Reshaping a nanobody against an actinomycete peptidase domain

The starting design is a 121-residue nanobody that meets its target with all three CDR loops and a little framework. The target is a Peptidase S24/S26A/S26B/S26C domain-containing protein from Actinomycetes, possibly just one domain of it.

Target: MARRRLIRVEVSGESMLPALRPGDWLLVLAGGRVAPGDIVVAGHPREPGRLIVKRAAHRSGDGWWLESDNQRAAGRQDSWDFDAVPDRLVRGRVVARYRPLARAGLLRRG

Starting binder: QVQLVESGGGLVQAGGSLRLSCAASGFTLSIYQTHWYRQAPGKEREWVAAIFSDGGRTHYADSVKGRFTISRDNAKNTVYLQMNSLKPEDTAVYYCNVRLTPSPGGRESYWGQGTQVTVSS

Co-folded model of the target and the binder:
């Protein structure tokens, strides 16, 4: 059975600035639909145990073309570097930031 | 002021070709990724093609691969979409789109006014 569940993830890079800052804590909905413009958490295609946080730009094959919001971040990698990310590696969509409290809230689709 | 202006649309017979242009002003295109989208009457806007900031990497929707080519001329601050082997299904308003430096809460996205492409059978 497919189940929806919430996962908590901490942001550790600058590739999603200014929407997400290092140290932000995110609520991630697993098992839900992903739409263009959503922020998603996925396994890195070349190191699947490593999580990445990117924006789902559009469907590509049976996966998603994922892009960094901050294309000028040092060391940034996204689908321009590793191609589309297959659905099996997509862990869920980010629904909210809950830490720090001053910036907590729902996140906009981009 | 940031502005994108599409041009080059028109009426063409199936199997024909058109070249669309997207001229940018108020910013330098080569710093950013540029996308082409299209919207047919009564349908949602769909992604067509993209060119990366370095100008060498490109990406296409499956429906246009092998027929459309995106390219950029930095001296003219312009992105092109060469459309070959056109089909009636390609009939749509074509828009260029640039996602500029992100703002709080998301990416800032700019669109042109669009250019109509009509492919007759």
């Amino acid at each position: 059975m497919a189940r929806r569940r919430l996962i908590r993830v901490e942001v550790s890079g600058e590739s999603m600035l200014p929407a997400l800052r290092p140290g932000d804590w995110l609520l991630v909905l697993a098992g839900g639909r992903v739409a263009p413009g959503d922020i998603v958490v996925a396994g890195h295609p070349r190191e699947p145990g490593r999580l990445i946080v990117k924006r789902a730009a559009h469907r590509s094959g049976d996966g998603w073309w994922l892009e960094s919001d901050n294309q000028r971040a040092a060391g940034r990698q996204d689908s321009w570097d590793f191609d589309a990310v297959p659905d099996r590696l997509v862990r869920g969509r980010v629904v909210a930031r809950y830490r720090p409290l001053a910036r907590a809230g729902l996140l906009r689709r981009g | 002021q940031v502005q994108l202006v599409e041009s080059g649309g028109g009426l063409v017979q199936a199997g024909g070709s058109l070249r669309l242009s997207c001229a940018a002003s108020g910013f330098t295109l080569s710093i950013y990724q540029t996308h082409w989208y299209r919207q047919a009457p009564g349908k949602e806007r769909e992604w067509v093609a993209a060119i990366f900031s370095d100008g060498g990497r490109t990406h296409y929707a499956d429906s246009v691969k092998g027929r459309f080519t995106i390219s950029r001329d930095n001296a003219k601050n312009t992105v092109y979409l060469q459309m070959n082997s056109l089909k009636p299904e390609d009939t749509a308003v074509y828009y260029c789109n640039v996602r500029l430096t992100p703002s709080p809460g998301g990416r800032e996205s700019y669109w042109g006014q669009g250019t109509q492409v009509t492919v007759s059978s």

Numbering runs sequentially along each chain, not by an antibody scheme. The binder's Gln33, Ala50, Phe52, Arg57 and His59 gather around target Trp80, while its Trp47 rests on target His58. In CDR3, Arg99 and Arg107 form salt bridges with target Glu67.

All structures and binding effects here are computed, not measured. Each mutant is built from and compared with the reference, the best design so far. Substitutions are always in the binder, and target residues are labelled as such.

Q: In CDR2, Ile51 grazes target Trp80 and Phe52 lies against target Arg76 and Trp80; Thr101 in CDR3 has no steady partner. Is a mutant with Ile51 to Leu, Phe52 to Leu and Thr101 to Ser predicted to bind better?

A: No, it is predicted worse, with no reliable placement on the target. Losing the aromatic ring beside target Trp80 may contribute.

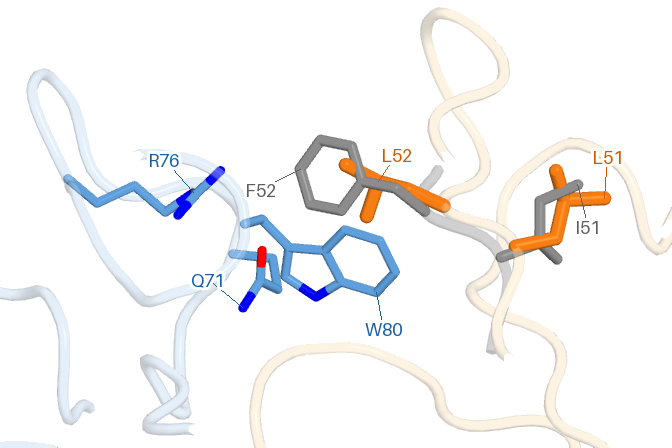
Phe52 to Leu and Ile51 to Leu, with old side chains gray, new ones orange, and target Gln71, Arg76 and Trp80 blue. Only one of the repeated predictions is pictured each time, with dashes for its possible hydrogen bonds; the text counts only contacts that most of the models share.

Q: Ile51 skims target Trp80, and the binder's Gly105 in CDR3 makes no lasting contact. Could Ile51 to Gly and Gly105 to Arg tighten the hold?

A: No, the predicted hold stays similar, and the reference stands. Neither position gains a partner, though Thr101 picks up hydrogen bonds to the target's backbone.

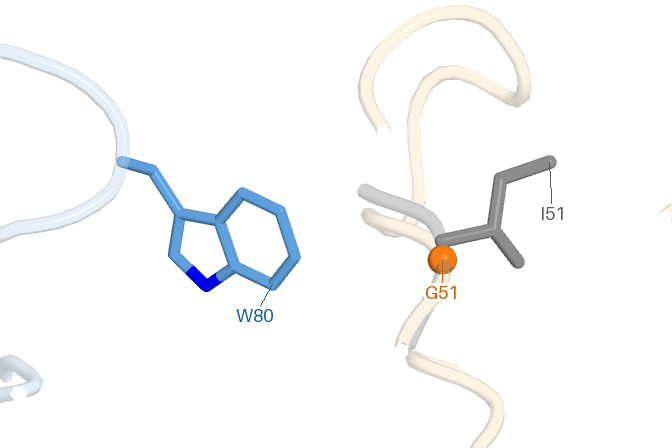
Ile51 to Gly beside target Trp80.

Q: Gln33 in CDR1 hydrogen-bonds to target Gln71. Arg107 pairs with target Glu67 and Asp69 but sits near the positive target Arg55. Are Gln33 to Asn and Arg107 to Tyr harmful or helpful?

A: Helpful, by prediction, and this becomes the reference. Asn33 hydrogen-bonds to target Glu67, and Tyr107 lies against target Arg55, Asp69 and Gly110. Relief of charge repulsion may offset the lost salt bridges, though either substitution could be responsible.

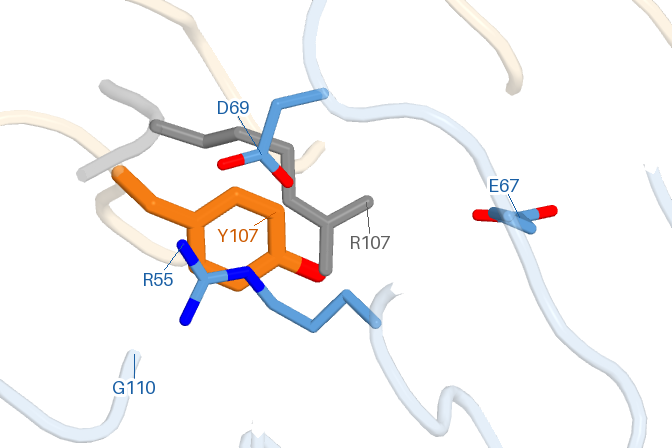
Arg107 to Tyr among target Arg55, Glu67, Asp69 and Gly110.

Q: Arg57 in CDR2 forms a salt bridge with target Asp81, His59 touches target Trp65 and Trp80, and Tyr107 covers target Arg55 and Asp69. If we swap in Arg57 to Asp, His59 to Val and Tyr107 to Glu, does the binder hold differently?

A: Yes, it is predicted to lose much of its hold, and no dependable pose emerges. Both new acids would land near target acids, which probably repel them.

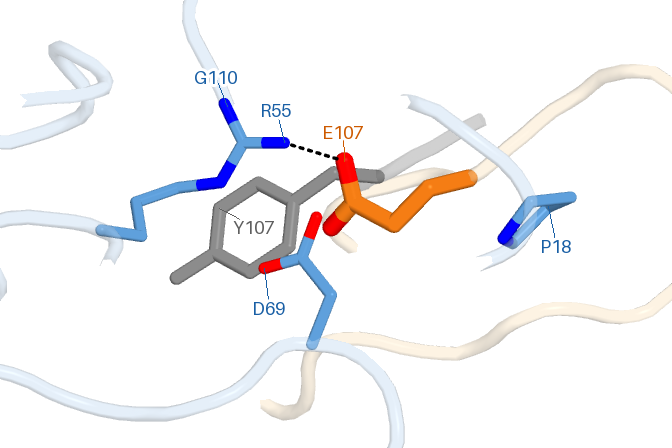
Tyr107 to Glu near target Arg55, Asp69 and Gly110.

Q: Phe52 touches target Arg76 and Trp80, while Pro104 and Gly105 in CDR3 lack steady partners. Is a mutant with Phe52 to Trp, Pro104 to Phe and Gly105 to Phe predicted to bind better?

A: No, it is predicted comparable and is set aside. Trp52 hydrogen-bonds to target Gln71, and Phe104 finds a largely hydrophobic patch around target Leu20, Val94 and Leu107. But the binder shifts, and its Asn33 and His35 lose hydrogen bonds to target Glu67, perhaps cancelling the gains.

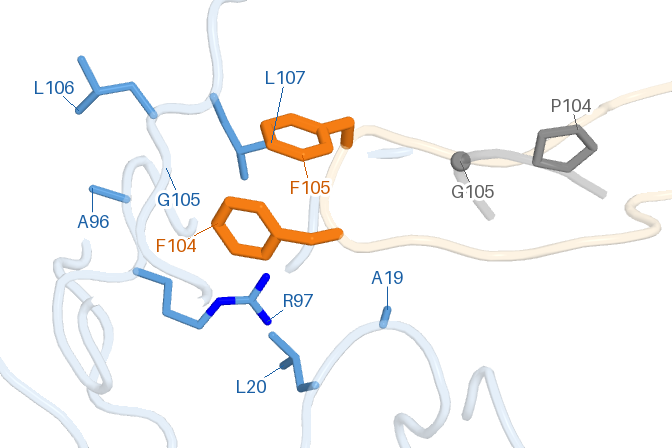
Pro104 to Phe and Gly105 to Phe near target Leu20, Ala96 and Leu107, with the old binder laid onto the new pose.

Q: Ser103, like Pro104, has no regular contact, and Phe52 still leans on target Arg76 and Trp80. Could Phe52 to Trp, Ser103 to Asn and Pro104 to Phe tighten the hold?

A: No, a looser hold is predicted. Phe104 reaches the same patch and the Asn103 backbone bonds to target Arg55. However, the pose moves, parting Tyr107 from target Asp69 and breaking the His35 bond to target Glu67, which may cost more.

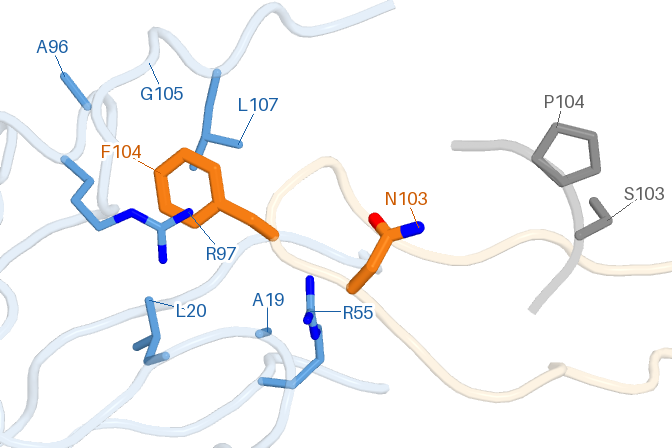
Pro104 to Phe and Ser103 to Asn near target Leu20, Arg55 and Leu107, with the old binder laid onto the new pose.

Q: Arg57 grips target Asp81 and the backbone of target Trp80, while Arg99 now only brushes target Ala57 and Glu67. Are Arg57 to Tyr and Arg99 to Ile harmful or helpful?

A: Very harmful in the prediction, leaving no trustworthy pose. Tyrosine cannot replace the salt bridge at 57, a likely part of the damage.

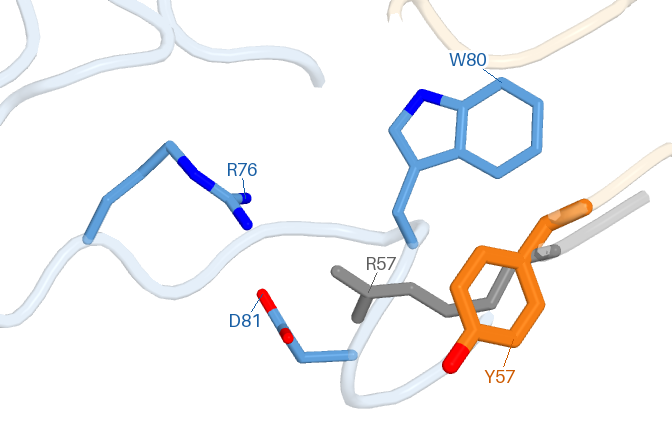
Arg57 to Tyr beside target Arg76, Trp80 and Asp81.

Q: Ala50 in CDR2 sits against target Trp80, and Tyr107 against target Arg55, Asp69 and Gly110. With Ala50 to Val and Tyr107 to Ala, does the binder hold differently?

A: Yes, its predicted hold falls sharply, and its placement becomes uncertain. Branched valine may crowd target Trp80, while alanine gives up the tyrosine's broad surface.

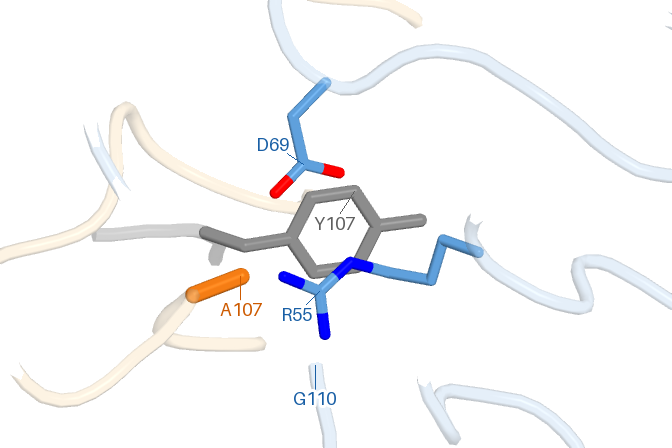
Tyr107 to Ala facing target Arg55, Asp69 and Gly110.

Q: Arg99 grazes target Ala57 and Glu67, Pro104 has no steady partner, and Tyr107 covers target Arg55 and Asp69. Is a mutant with Arg99 to Val, Pro104 to Ser and Tyr107 to Glu predicted to bind better?

A: No, it is predicted far worse. Val99 and Ser104 find no lasting contact, and Glu107 merely skims target Arg108. Nothing seems to replace the tyrosine's packing.

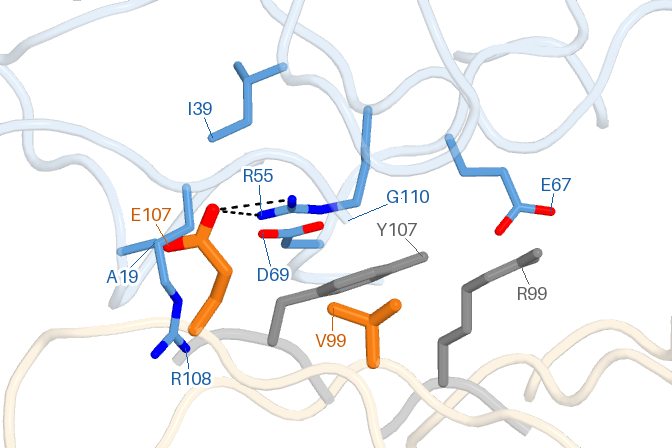
Tyr107 to Glu and Arg99 to Val near target Arg55, Glu67, Asp69 and Arg108.

Q: Ala50 touches target Trp80, while the binder's Ser103 and Gly105 have no settled contacts. Could Ala50 to Gly, Ser103 to Asn and Gly105 to Phe tighten the hold?

A: Yes, a tighter hold is predicted, and all three carry forward. Gly50, Asn103 and Phe105 only brush target Trp80, Pro18 and Arg108, respectively, so these contacts do not explain the gain.

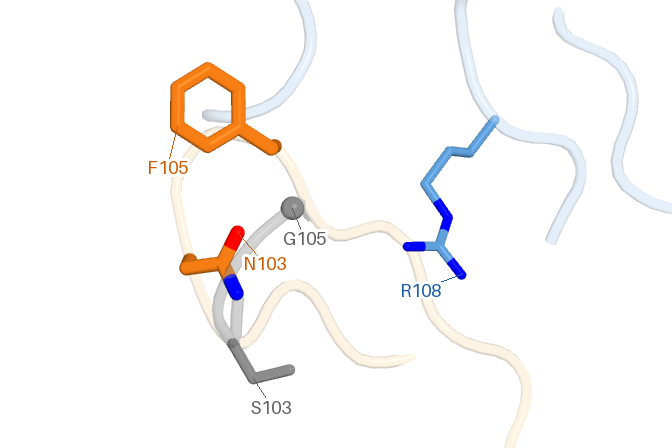
Gly105 to Phe and Ser103 to Asn with target Arg108.

Q: In this reference, Arg99 bonds to the backbone of target Ala57 and pairs with target Glu67, while Tyr107 still covers target Arg55 and Asp69. Are Arg99 to Val and Tyr107 to Arg harmful or helpful?

A: Harmful, as modelled. Val99 keeps neither interaction. Arg107 regains a salt bridge with target Asp69 but again puts positive charge beside target Arg55, so both substitutions plausibly carry a cost.

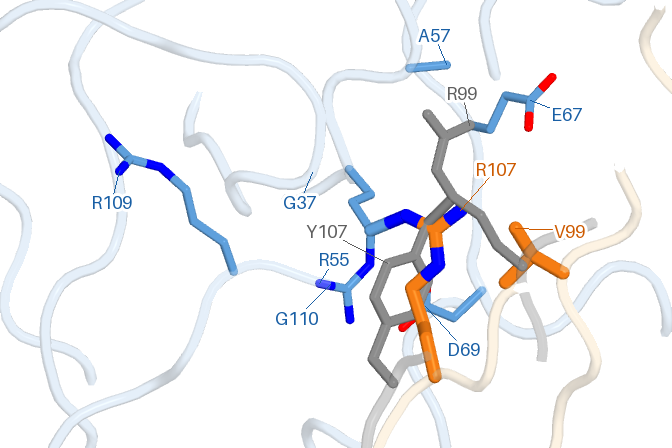
Tyr107 to Arg and Arg99 to Val among target Arg55, Ala57, Glu67 and Asp69.

Q: Asn33 hydrogen-bonds to target Glu67, and His59 spans target Trp65 and Trp80. If we swap in Asn33 to Tyr and His59 to Leu, does the hold change?

A: Yes, it is predicted to weaken. Tyr33 bonds to target Gln71, Arg76 and Asp78, but the hydrogen bond to target Glu67 goes, and Leu59 keeps only target Trp65. The added contacts apparently do not repay the losses.

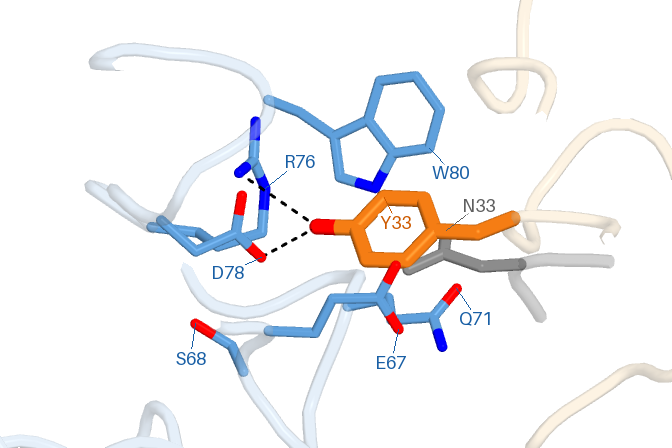
Asn33 to Tyr among target Glu67, Gln71, Arg76, Asp78 and Trp80.

Q: Phe52 rests on target Arg76 and Trp80, Asp54 in CDR2 has no steady partner, and Pro104 grazes target Pro18 and Ala19. Is a mutant with Phe52 to Trp, Asp54 to Gly and Pro104 to Phe predicted to bind better?

A: Yes, it is predicted better and becomes the reference. Trp52 stays on target Trp80 and, with a donor that phenylalanine lacks, hydrogen-bonds to target Gln71. Phe104 settles against target Leu20, Val94, Ala96, Arg97, Gly105 and Leu107. This pair brought no gain earlier; here the CDR1 bonds to target Glu67 survive, which may be the difference, although Gly54 could also contribute.

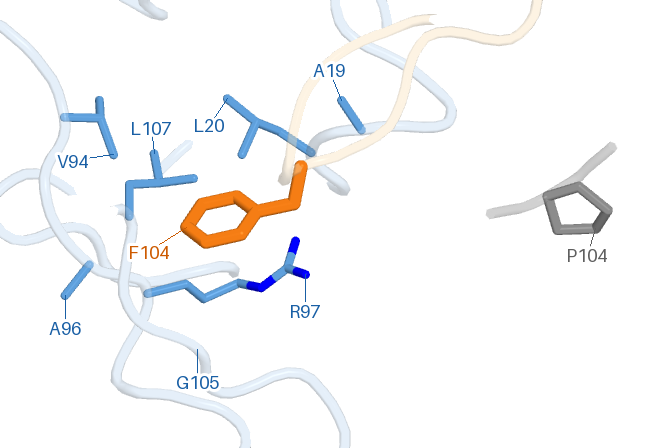
Pro104 to Phe near target Leu20, Val94, Ala96 and Leu107, with the old binder laid onto the new pose.

Q: Gly50 just reaches target Trp80, and Pro102 in CDR3 leans on target Asp69. Could Gly50 to Arg and Pro102 to Leu tighten the hold?

A: No, the predicted hold is far looser. Arg50 bonds to target His58 and contacts target Trp65 and Trp80, while Leu102 skims target Pro18. His35 loses target Glu67 and Trp80, and Trp47 loses target His58, suggesting that the long arginine displaces its neighbors.

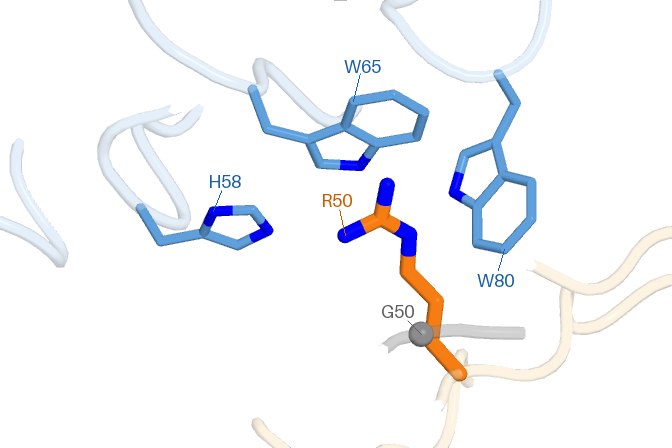
Gly50 to Arg among target His58, Trp65 and Trp80.

Q: Pro102 touches target Asp69, and nearby Gly106 brushes target Arg55. Are Pro102 to Ile and Gly106 to Glu harmful or helpful?

A: Helpful, by prediction, and both join the reference. Ile102 only grazes target Pro18 and Glu106 has no steady partner, but Thr101 now touches target Pro18 and Ala19 and hydrogen-bonds to target Asp69. Removing proline may let the loop resettle. The Leu102 mutant gains the same contacts, perhaps masked there by Arg50.

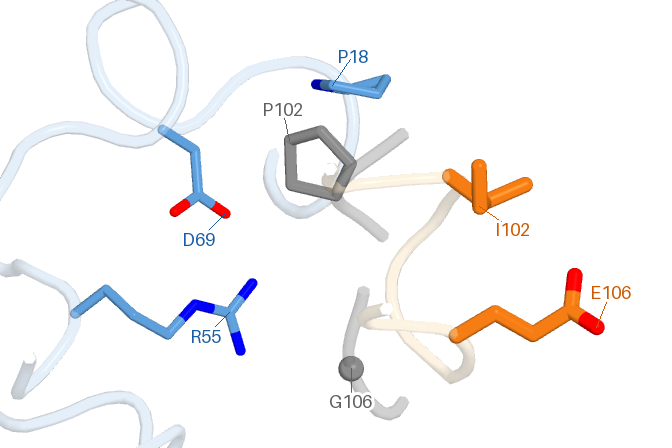
Pro102 to Ile and Gly106 to Glu near target Pro18, Arg55 and Asp69.

Q: Trp52 engages target Gln71 and Trp80, while Ile102 and Asn103 skim target Pro18. With Trp52 to Gln, Ile102 to Lys and Asn103 to Phe, does the binder hold differently?

A: Yes, it is expected to lose hold. The pose shifts, Lys102 and Phe103 find no lasting partners, and Gln52 touches target Trp80 without bonding to target Gln71. Losing that bond and the large ring is a plausible cause.

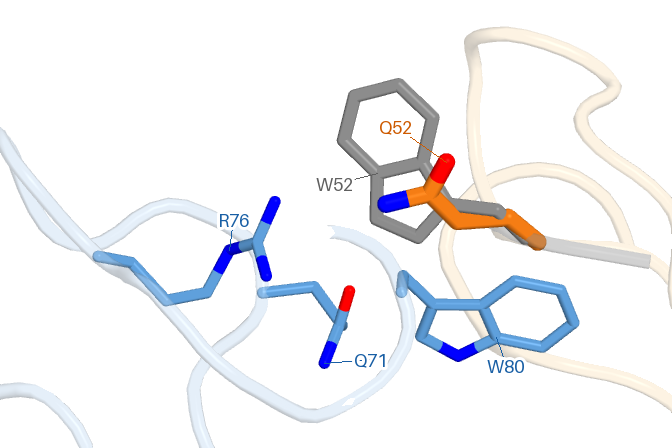
Trp52 to Gln beside target Gln71, Arg76 and Trp80.

Q: Arg57 holds target Trp80 and Asp81, Ile102 grazes target Pro18, and Phe105 rests on target Gly105. Is a mutant with Arg57 to Lys, Ile102 to Phe and Phe105 to Val predicted to bind better?

A: No, it is predicted worse. Lys57 keeps the salt bridge and backbone hydrogen bond, so the cost may lie in CDR3: Phe102 and Val105 make no steady contact, and Arg99 loses its bond to target Ala57.

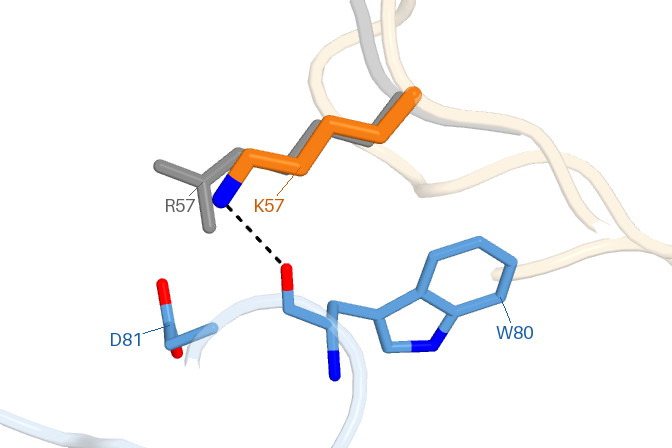
Arg57 to Lys beside target Trp80 and Asp81.

Q: Phe104 covers the patch around target Leu20, and Tyr107 lies against target Gly37 and Arg55. Could Phe104 to Leu and Tyr107 to Asn tighten the hold?

A: No, the computed hold is looser. Leu104 only brushes target Ala19, Arg97 and Arg103, and Asn107 keeps just target Arg55. The smaller side chains probably cannot span what the rings cover.

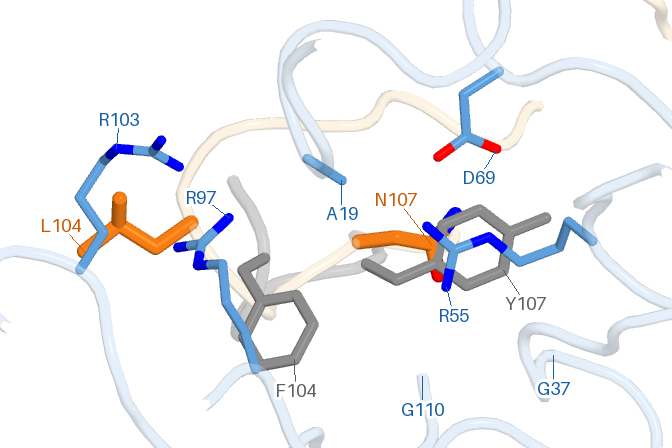
Phe104 to Leu and Tyr107 to Asn near target Ala19, Gly37, Arg55 and Arg97.

Q: Gly50 lightly touches target Trp80, and Tyr107 meets target Gly37 and Arg55. Are Gly50 to Ser and Tyr107 to Phe harmful or helpful?

A: Harmful, as modelled. Phe107 keeps the tyrosine's partners, while Ser50 presses on target Trp80 and His35 loses target Glu67 and Trp80. Even a small side chain at 50 may crowd this spot, though the missing tyrosine hydroxyl could matter too.

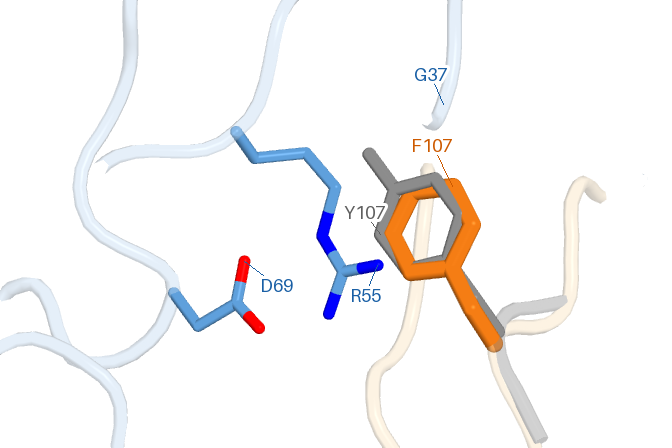
Tyr107 to Phe near target Gly37, Arg55 and Asp69.

The best design overall is the reference completed by Pro102 to Ile and Gly106 to Glu. It also carries Asn33, Gly50, Trp52, Gly54, Asn103, Phe104, Phe105 and Tyr107. It is predicted to bind far better than the start, with a confidently modelled interface.

Final binder: QVQLVESGGGLVQAGGSLRLSCAASGFTLSIYNTHWYRQAPGKEREWVAGIWSGGGRTHYADSVKGRFTISRDNAKNTVYLQMNSLKPEDTAVYYCNVRLTINFFEYESYWGQGTQVTVSS

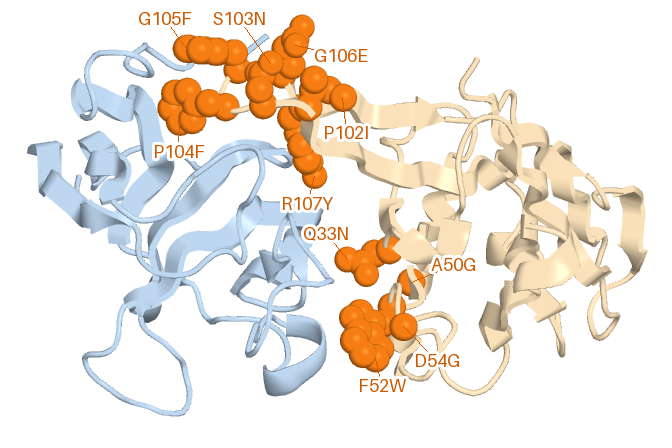
The final complex, with the target pale blue, the binder pale orange and side chains that differ from the start as orange spheres.

What does this target want? Because substitutions come in groups, preferences at single positions are inferences. Around target Trp80, the predictions favor an aromatic ring at binder position 52, a positive side chain at 57 to meet target Asp81, histidine at 59, and glycine at 50 to leave room. They also favor keeping Asn33 and His35 hydrogen-bonded to target Glu67.

In CDR3, they favor Arg99 reaching the backbone of target Ala57, Thr101 bonding to target Asp69, tyrosine at 107 against target Arg55, and phenylalanine at 104 on the hydrophobic patch, provided the CDR1 bonds survive. They argue against bulk at 50, loss of positive charge at 57 or 99, charged or small side chains at 107, and new contacts bought by breaking the hydrogen bonds to target Glu67.